The target is a bacterial acylphosphatase: MATHLHITGIVQGVGYRASFDAEARRLNLSGWVRNRRDGSVEALVDGPAEAIENIIAWSRRGPSLARVTDVHVSVVDSPPPHPGRFEVLPTA

The starting binder is a 116-residue nanobody: QLQLVESGGGLVQAGGSMRLSCAASGTSDILKMGWHRQAPGKQRELVAKIFLTAISYDDSVKGRFTISRDNTKNTVYLQMNSLKVEDTAVYYCAAAPSTGSTEDYWGQGTQVTVSS

Predicted starting complex, target first:
Amino acid sequence: MATHLHITGIVQGVGYRASFDAEARRLNLSGWVRNRRDGSVEALVDGPAEAIENIIAWSRRGPSLARVTDVHVSVVDSPPPHPGRFEVLPTA
Amino acid sequence: QLQLVESGGGLVQAGGSMRLSCAASGTSDILKMGWHRQAPGKQRELVAKIFLTAISYDDSVKGRFTISRDNTKNTVYLQMNSLKVEDTAVYYCAAAPSTGSTEDYWGQGTQVTVSS
Repeated sequence: MATHLHITGIVQGVGYRASFDAEARRLNLSGWVRNRRDGSVEALVDGPAEAIENIIAWSRRGPSLARVTDVHVSVVDSPPPHPGRFEVLPTA
Repeated sequence: QLQLVESGGGLVQAGGSMRLSCAASGTSDILKMGWHRQAPGKQRELVAKIFLTAISYDDSVKGRFTISRDNTKNTVYLQMNSLKVEDTAVYYCAAAPSTGSTEDYWGQGTQVTVSS
């Protein structure tokens, strides 16, 4: 199982995706992050519960230029496609 | 909005048992629920929590306290066994919803007093 994050607010064009990638790598999480065409950011993370809790807390703050209004967290059955990797995916 | 109501505290003799309850009310699914405590003159400290499916305990309570959750009632319980005078504190329920930008919500606290 993996943890899905749907992130809304002023979260594109403010370094959010790049900062999320850096934080996820620091926490040794597997998964991916991407921008969505509706202006949101989407991520899938997998790893130890403490690391997942930490990235969720970070995601609600974001980098200094972001204005995060909501982070919706859910559990999904599908793990990230490349275990041990964290990737920035194309905008969808 | 998430509101938390603790119950079950009171006075108990050392070696005894007590069960705390925390009911969460609101419209959001709950990502994390748990218990913290604050003894007089000390900082609030984590006692036990459930985050997603993972359970964690402070070392001082492992083997004596058990946290459990009833998702159908959005209620978390703390079963406290083999209580010690050192367990005397105000116990606070904390929860984080699966949505929003706020990290944690807190209850008002319930006093647990363990007498020798």

The site combines a target helix, carrying A49, I52, E53, I56 and R60, with a strand that includes D70 to V73. The binder's F51 lies against the helix, its K32 and K49 form salt bridges with the target's E53, and its CDR3 loop makes backbone hydrogen bonds to the strand. Numbering is sequential along each chain, not by an antibody scheme. All structures and binding outcomes here are computed, not measured.

What happens with T99→S and S101→P in the binder's CDR3?

Prediction: Modelled binding stays about the same, so the starting design remains the current lead. S99 hydrogen-bonds to the target's H72, where threonine only packed, and P101 stays marginal to the interface. Backbone bonds from the loop to the target's R60 and V71 are lost, perhaps cancelling any gain.

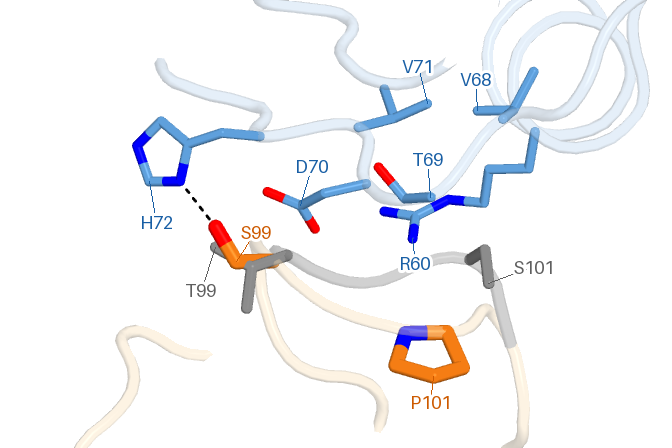
T99→S and S101→P near the target's R60, V71 and H72, with old side chains gray, new ones orange and target residues blue. These views use one predicted model apiece and draw its polar contacts as dashes; the text counts only contacts that most of the models share.

What about S98→N and T102→H in the same loop?

Prediction: The modelled interaction gets much stronger, and this becomes the current lead. Both old residues bonded through their backbones, to the target's V73 and R60 respectively. Now N98 packs against the target's H72 and V73, hydrogen-bonding to the former and to the backbone of the latter. H102 rests on the target's R60 and V71 and bonds to the V71 backbone. Side chains that both pack and bond plausibly suit an exposed strand, though the two mutations share the credit.

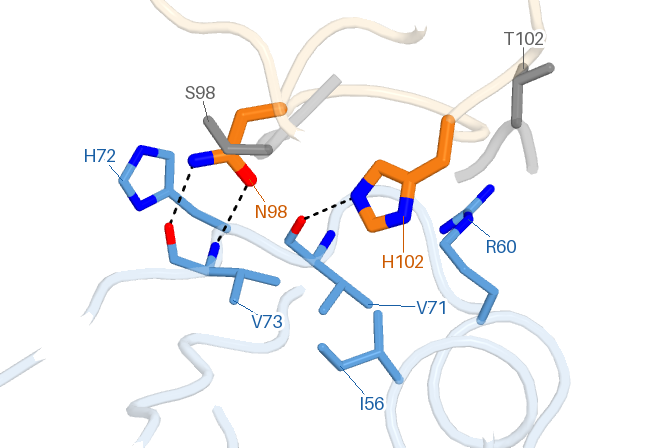
S98→N and T102→H with the target's R60, V71, H72 and V73.

How does the new lead respond to the CDR3 mutations N98→S and T99→S?

Prediction: Predicted binding is weaker. S98 holds only a backbone bond to the target's V73, and the binder's D29 loses a hydrogen bond to the target's H72. A new bond from S99 to that histidine apparently does not compensate.

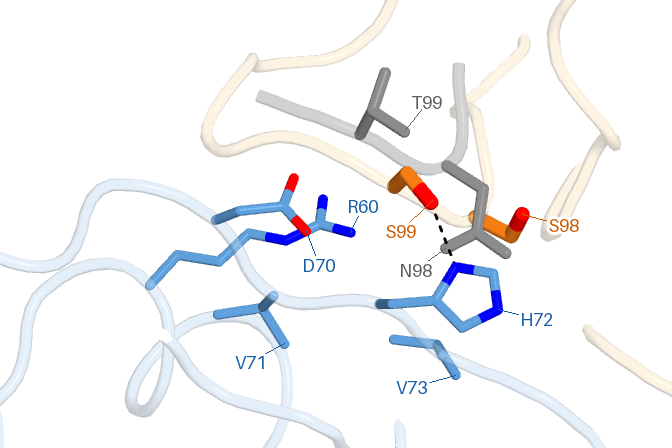
N98→S and T99→S beside the target's H72 and V73.

And if N98→S is paired with E103→K, further along CDR3?

Prediction: There is little change in predicted binding, and the lead is kept. Binder positions 98 and 29 again lose their bonds to the target's H72, while T99 now packs against it. Neither residue at 103 has a lasting target contact. Either lysine compensates indirectly, or asparagine at 98 matters less than the previous step suggests.

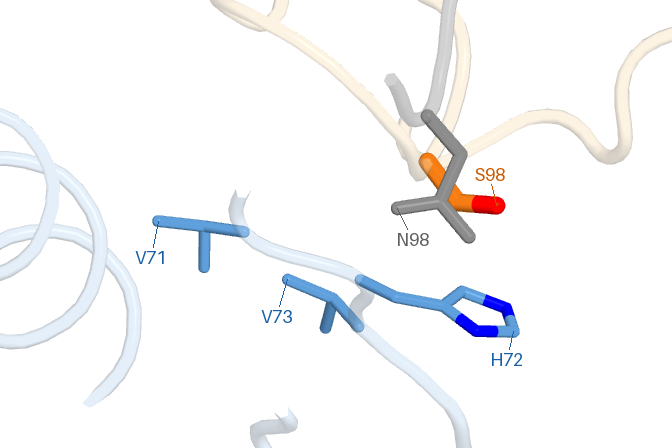
N98→S next to the target's V71, H72 and V73.

What do D29→P in CDR1 and N98→Q in CDR3 do?

Prediction: Modelled binding is far weaker. Both original residues hydrogen-bond to the target's H72, but the variant cannot be placed reliably, so its contacts are unknown. Proline has no polar side chain, and glutamine may hold its amide too far out.

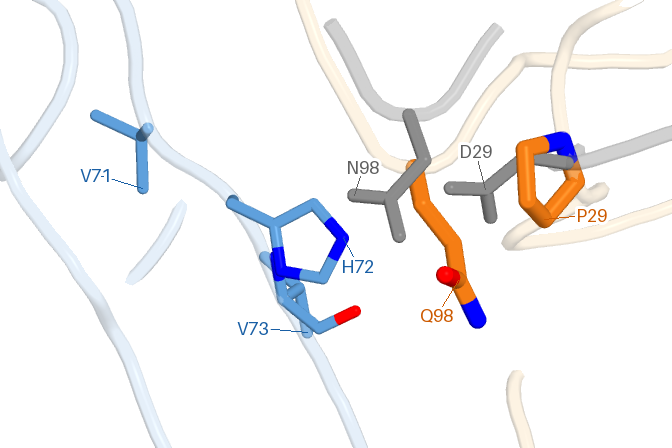
D29→P and N98→Q with the target's V71, H72 and V73.

In CDR2, what follows from F51→R and A54→Y?

Prediction: The modelled interaction gets weaker. F51 lies against the target's E53 and I56, whereas R51 keeps the I56 contact and bonds to the backbone of the target's A49. Y54 packs against that same A49, which alanine only grazed. Losing an aromatic ring on this largely nonpolar patch may outweigh the additions.

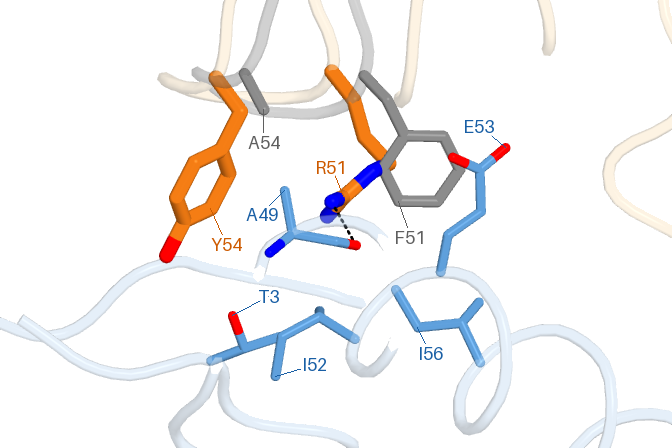
F51→R and A54→Y near the target's A49, E53 and I56.

How does CDR3 take G100→P, S101→K and H102→V together?

Prediction: Binding is predicted to be much weaker. G100 makes backbone bonds to the target's R60 and D70, while proline, which lacks a backbone NH, merely leans on D70. V102 still touches the target's R60 but loses histidine's hold on V71, and K101 finds no steady partner. The binder's N98 also lets go of the target's H72, suggesting a disturbance along the loop.

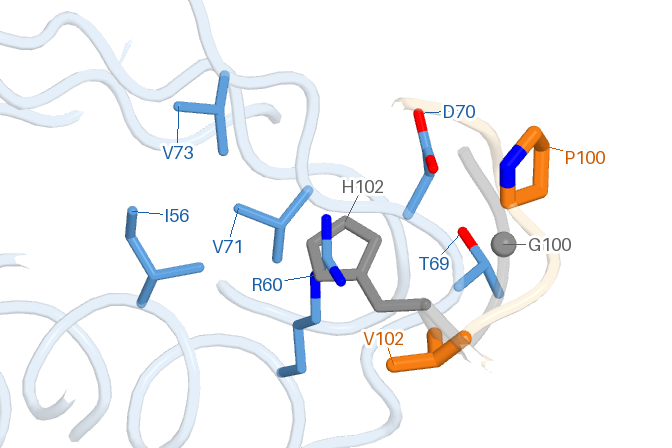
G100→P and H102→V with the target's R60, D70 and V71.

What is the effect of N98→K and H102→L, also in CDR3?

Prediction: Computed binding weakens sharply. K98 stays with the target's V73 but leaves H72, and L102 packs against the target's V71 without bonding to it or resting on R60. Lost side-chain hydrogen bonds are a likely cause.

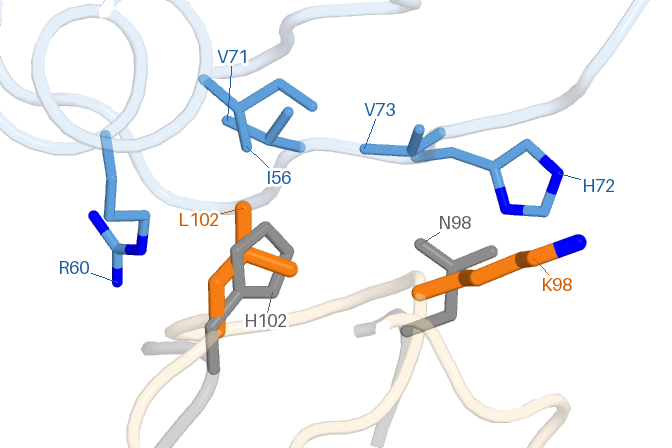
N98→K and H102→L beside the target's R60, V71, H72 and V73.

What if H102→L comes with its neighbour S101→D?

Prediction: The result is far weaker predicted binding, with no dependable bound arrangement. In the lead, S101 only brushes the target's R60, while H102 engages both R60 and V71. Leucine cannot copy histidine's polar contacts, though the aspartate may also contribute.

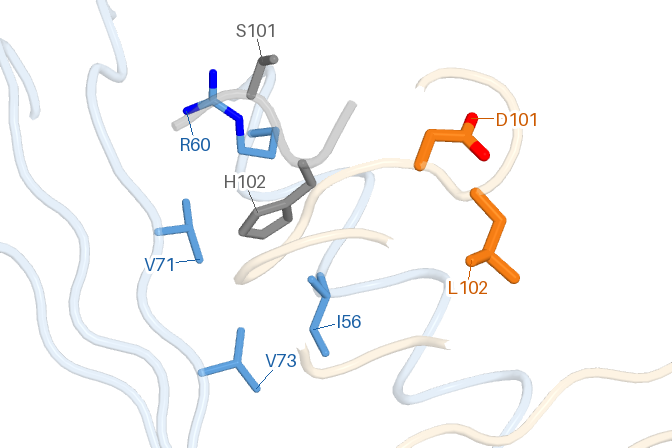
S101→D and H102→L laid onto the earlier design's pose, near the target's R60 and V71.

How do F51→K in CDR2 and G100→L in CDR3 fare?

Prediction: The modelled interaction becomes much weaker, and the binder's position is uncertain. Lysine removes the ring that lies on the target's E53 and I56. Leucine adds bulk where the loop's backbone bonds to the target's R60 and D70, possibly crowding it.

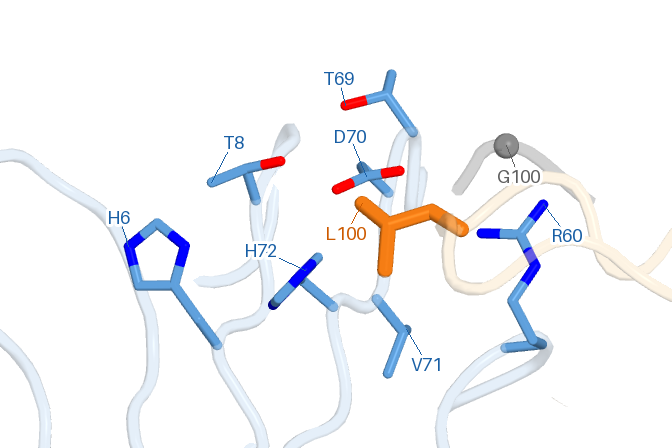
G100→L laid onto the earlier design's pose, among the target's R60, D70 and V71.

What comes of one mutation in each CDR, D29→Y, A54→H and N98→M?

Prediction: Predicted binding is far weaker, and no trustworthy complex emerges. As with the earlier pair at 29 and 98, both binder side chains bonding to the target's H72 are replaced. That may explain it, but a larger residue beside the target's A49 could matter too.

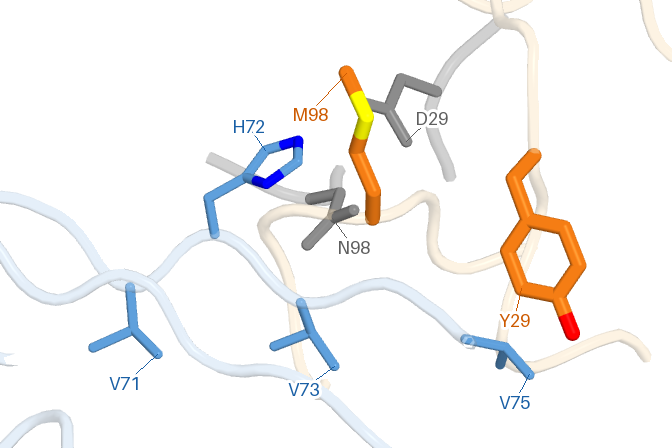
D29→Y and N98→M with the target's H72, V73 and V75.

What about L31→I in CDR1 and A96→L in CDR3?

Prediction: Modelled binding is stronger, and both mutations join the current lead. I31 keeps leucine's contact with the target's V73, and L96 just reaches the target's R60, where alanine had no steady contact. The binder's K32 regains its salt bridge to the target's E53, and F51 adds packing against the target's I52, although H102 leaves the target's V71. The benefit may be indirect, through better seating on the helix.

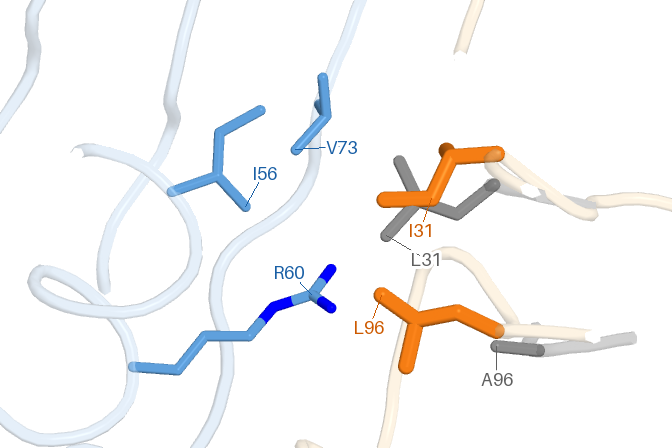
L31→I and A96→L near the target's I56, R60 and V73.

How does this lead respond to K32→Y in CDR1 and F51→V in CDR2?

Prediction: Its computed binding becomes much weaker, with no reliable placement on the target. Tyrosine cannot form the salt bridge to the target's E53, and valine is probably too small to cover the target's I52, E53 and I56 as phenylalanine does.

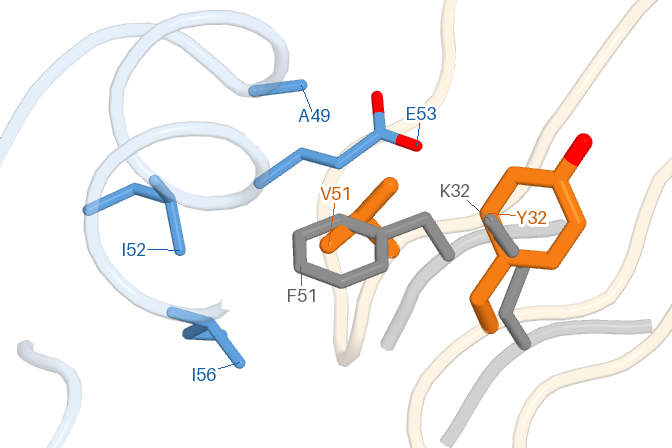
K32→Y and F51→V with the target's I52, E53 and I56.

What happens with K32→R in CDR1 and N98→K in CDR3?

Prediction: The modelled interaction weakens greatly. R32 preserves the salt bridge to the target's E53. K98 lies along the target's H72, V73 and S74, but lacks asparagine's side-chain hydrogen bonds, and H102 comes off the target's R60. This points toward position 98, without clearing the arginine.

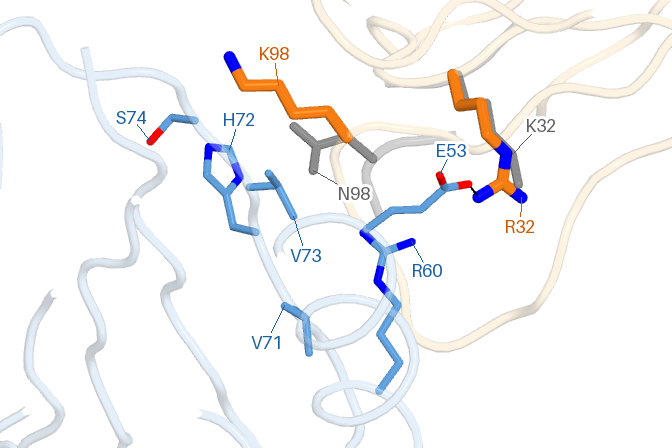
K32→R and N98→K beside the target's E53, H72, V73 and S74.

What do T99→K, S101→P and E103→K do in CDR3?

Prediction: Predicted binding is stronger, and all three pass into the current lead. Their own contacts do not explain why: K99 skims the target's R60 and D70 as threonine did, P101 gives up a backbone bond to R60, and position 103 still has no steady partner. However, H102 now lies on the target's I56 and A57 and hydrogen-bonds to R60. The loop may be reshaped in histidine's favor, even though G100 loses its bond to the target's D70.

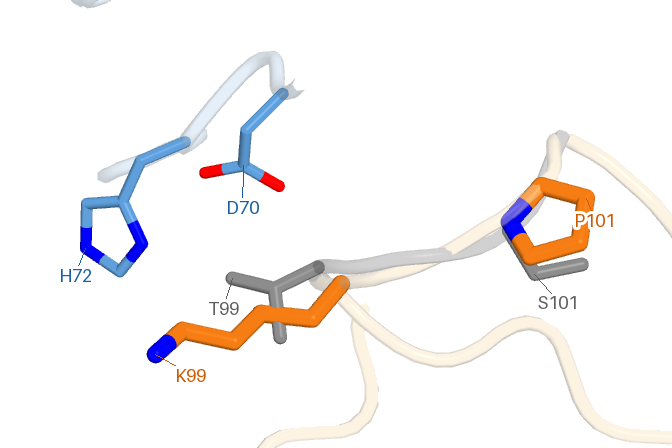
T99→K and S101→P with the target's D70 and H72.

What follows from L52→I and A54→I in CDR2?

Prediction: Binding is computed to be much weaker. The binder's L52 covers the target's V73 and V75, whereas isoleucine there touches T3 and V75. I54 presses on the target's A49, and the salt bridge from K32 to the target's E53 disappears. Branching close to the backbone may nudge the binder out of position.

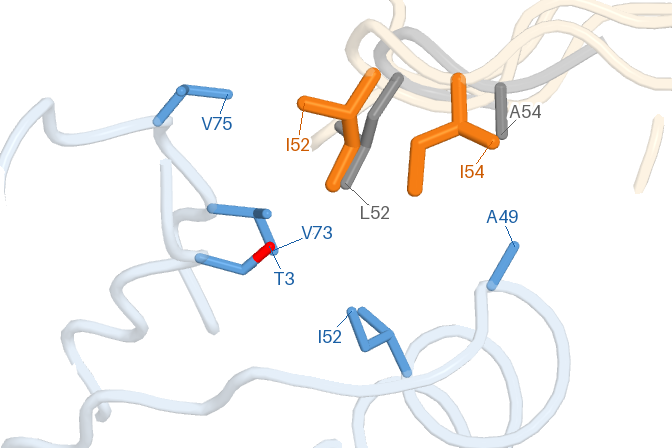
L52→I and A54→I near the target's T3, A49, V73 and V75.

How do F51→L in CDR2 and N98→L in CDR3 turn out?

Prediction: Modelled binding is far weaker, and the complex is too uncertain to read. F51 spans the target's A49, I52, E53 and I56, which leucine may cover less well. At 98, leucine resembles asparagine in size but has no amide to bond with the strand.

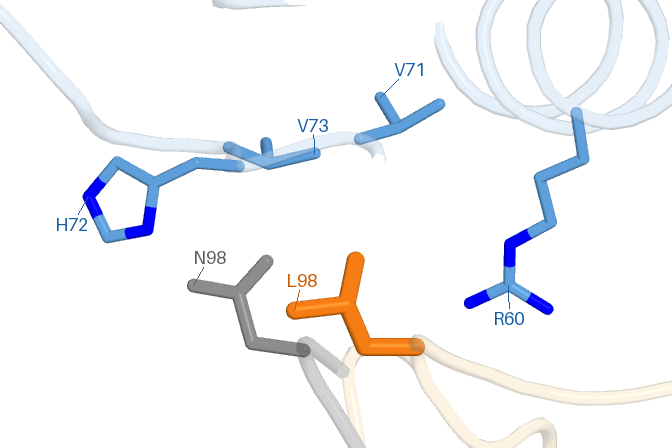
N98→L with the target's R60, H72 and V73.

And the adjacent CDR2 mutations F51→V, L52→F and T53→V?

Prediction: The modelled interaction gets much weaker, leaving no credible pose. The step shrinks the side chain on the helix and enlarges the one on the target's V73 and V75, while T53 had only grazed the target's M1. Hydrophobicity without matching shape seems insufficient.

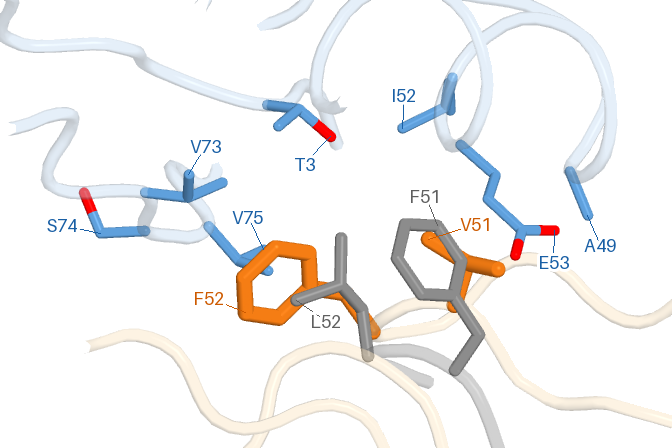
F51→V and L52→F among the target's A49, I52, V73 and V75.

The best design overall carries L31→I, A96→L, S98→N, T99→K, S101→P, T102→H and E103→K, and its predicted binding is much stronger than the starting design's, with a confidently modelled interface.

Its sequence is: QLQLVESGGGLVQAGGSMRLSCAASGTSDIIKMGWHRQAPGKQRELVAKIFLTAISYDDSVKGRFTISRDNTKNTVYLQMNSLKVEDTAVYYCAALPNKGPHKDYWGQGTQVTVSS

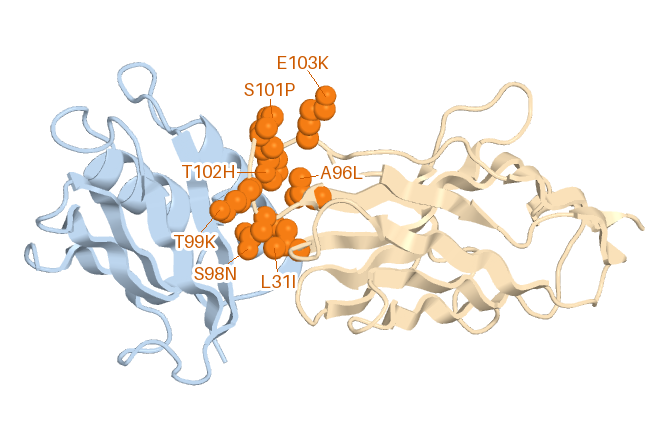
The whole final complex, with the target pale blue, the binder pale orange and side chains that differ from the start as orange spheres.

The predictions favor a binder that holds helix and strand together. On the helix, they favor an aromatic F51 over the target's A49, I52, E53 and I56, lysines at binder positions 32 and 49 to pair with E53, and a histidine at 102 that both packs and hydrogen-bonds around the target's R60. On the strand, they favor the short amide of N98 against the target's H72 and V73, with the binder's aliphatic I31 and L52 covering the target's valines. Peripheral binder positions 99, 101 and 103 leave more room for change.

The predictions argue against replacing F51 with smaller or charged residues, putting long or nonpolar side chains at 98, making 102 aliphatic, substituting G100 or L52, and adding bulk at 54. These mutations all came in combinations, so each warning is a recurring pattern rather than an isolated effect.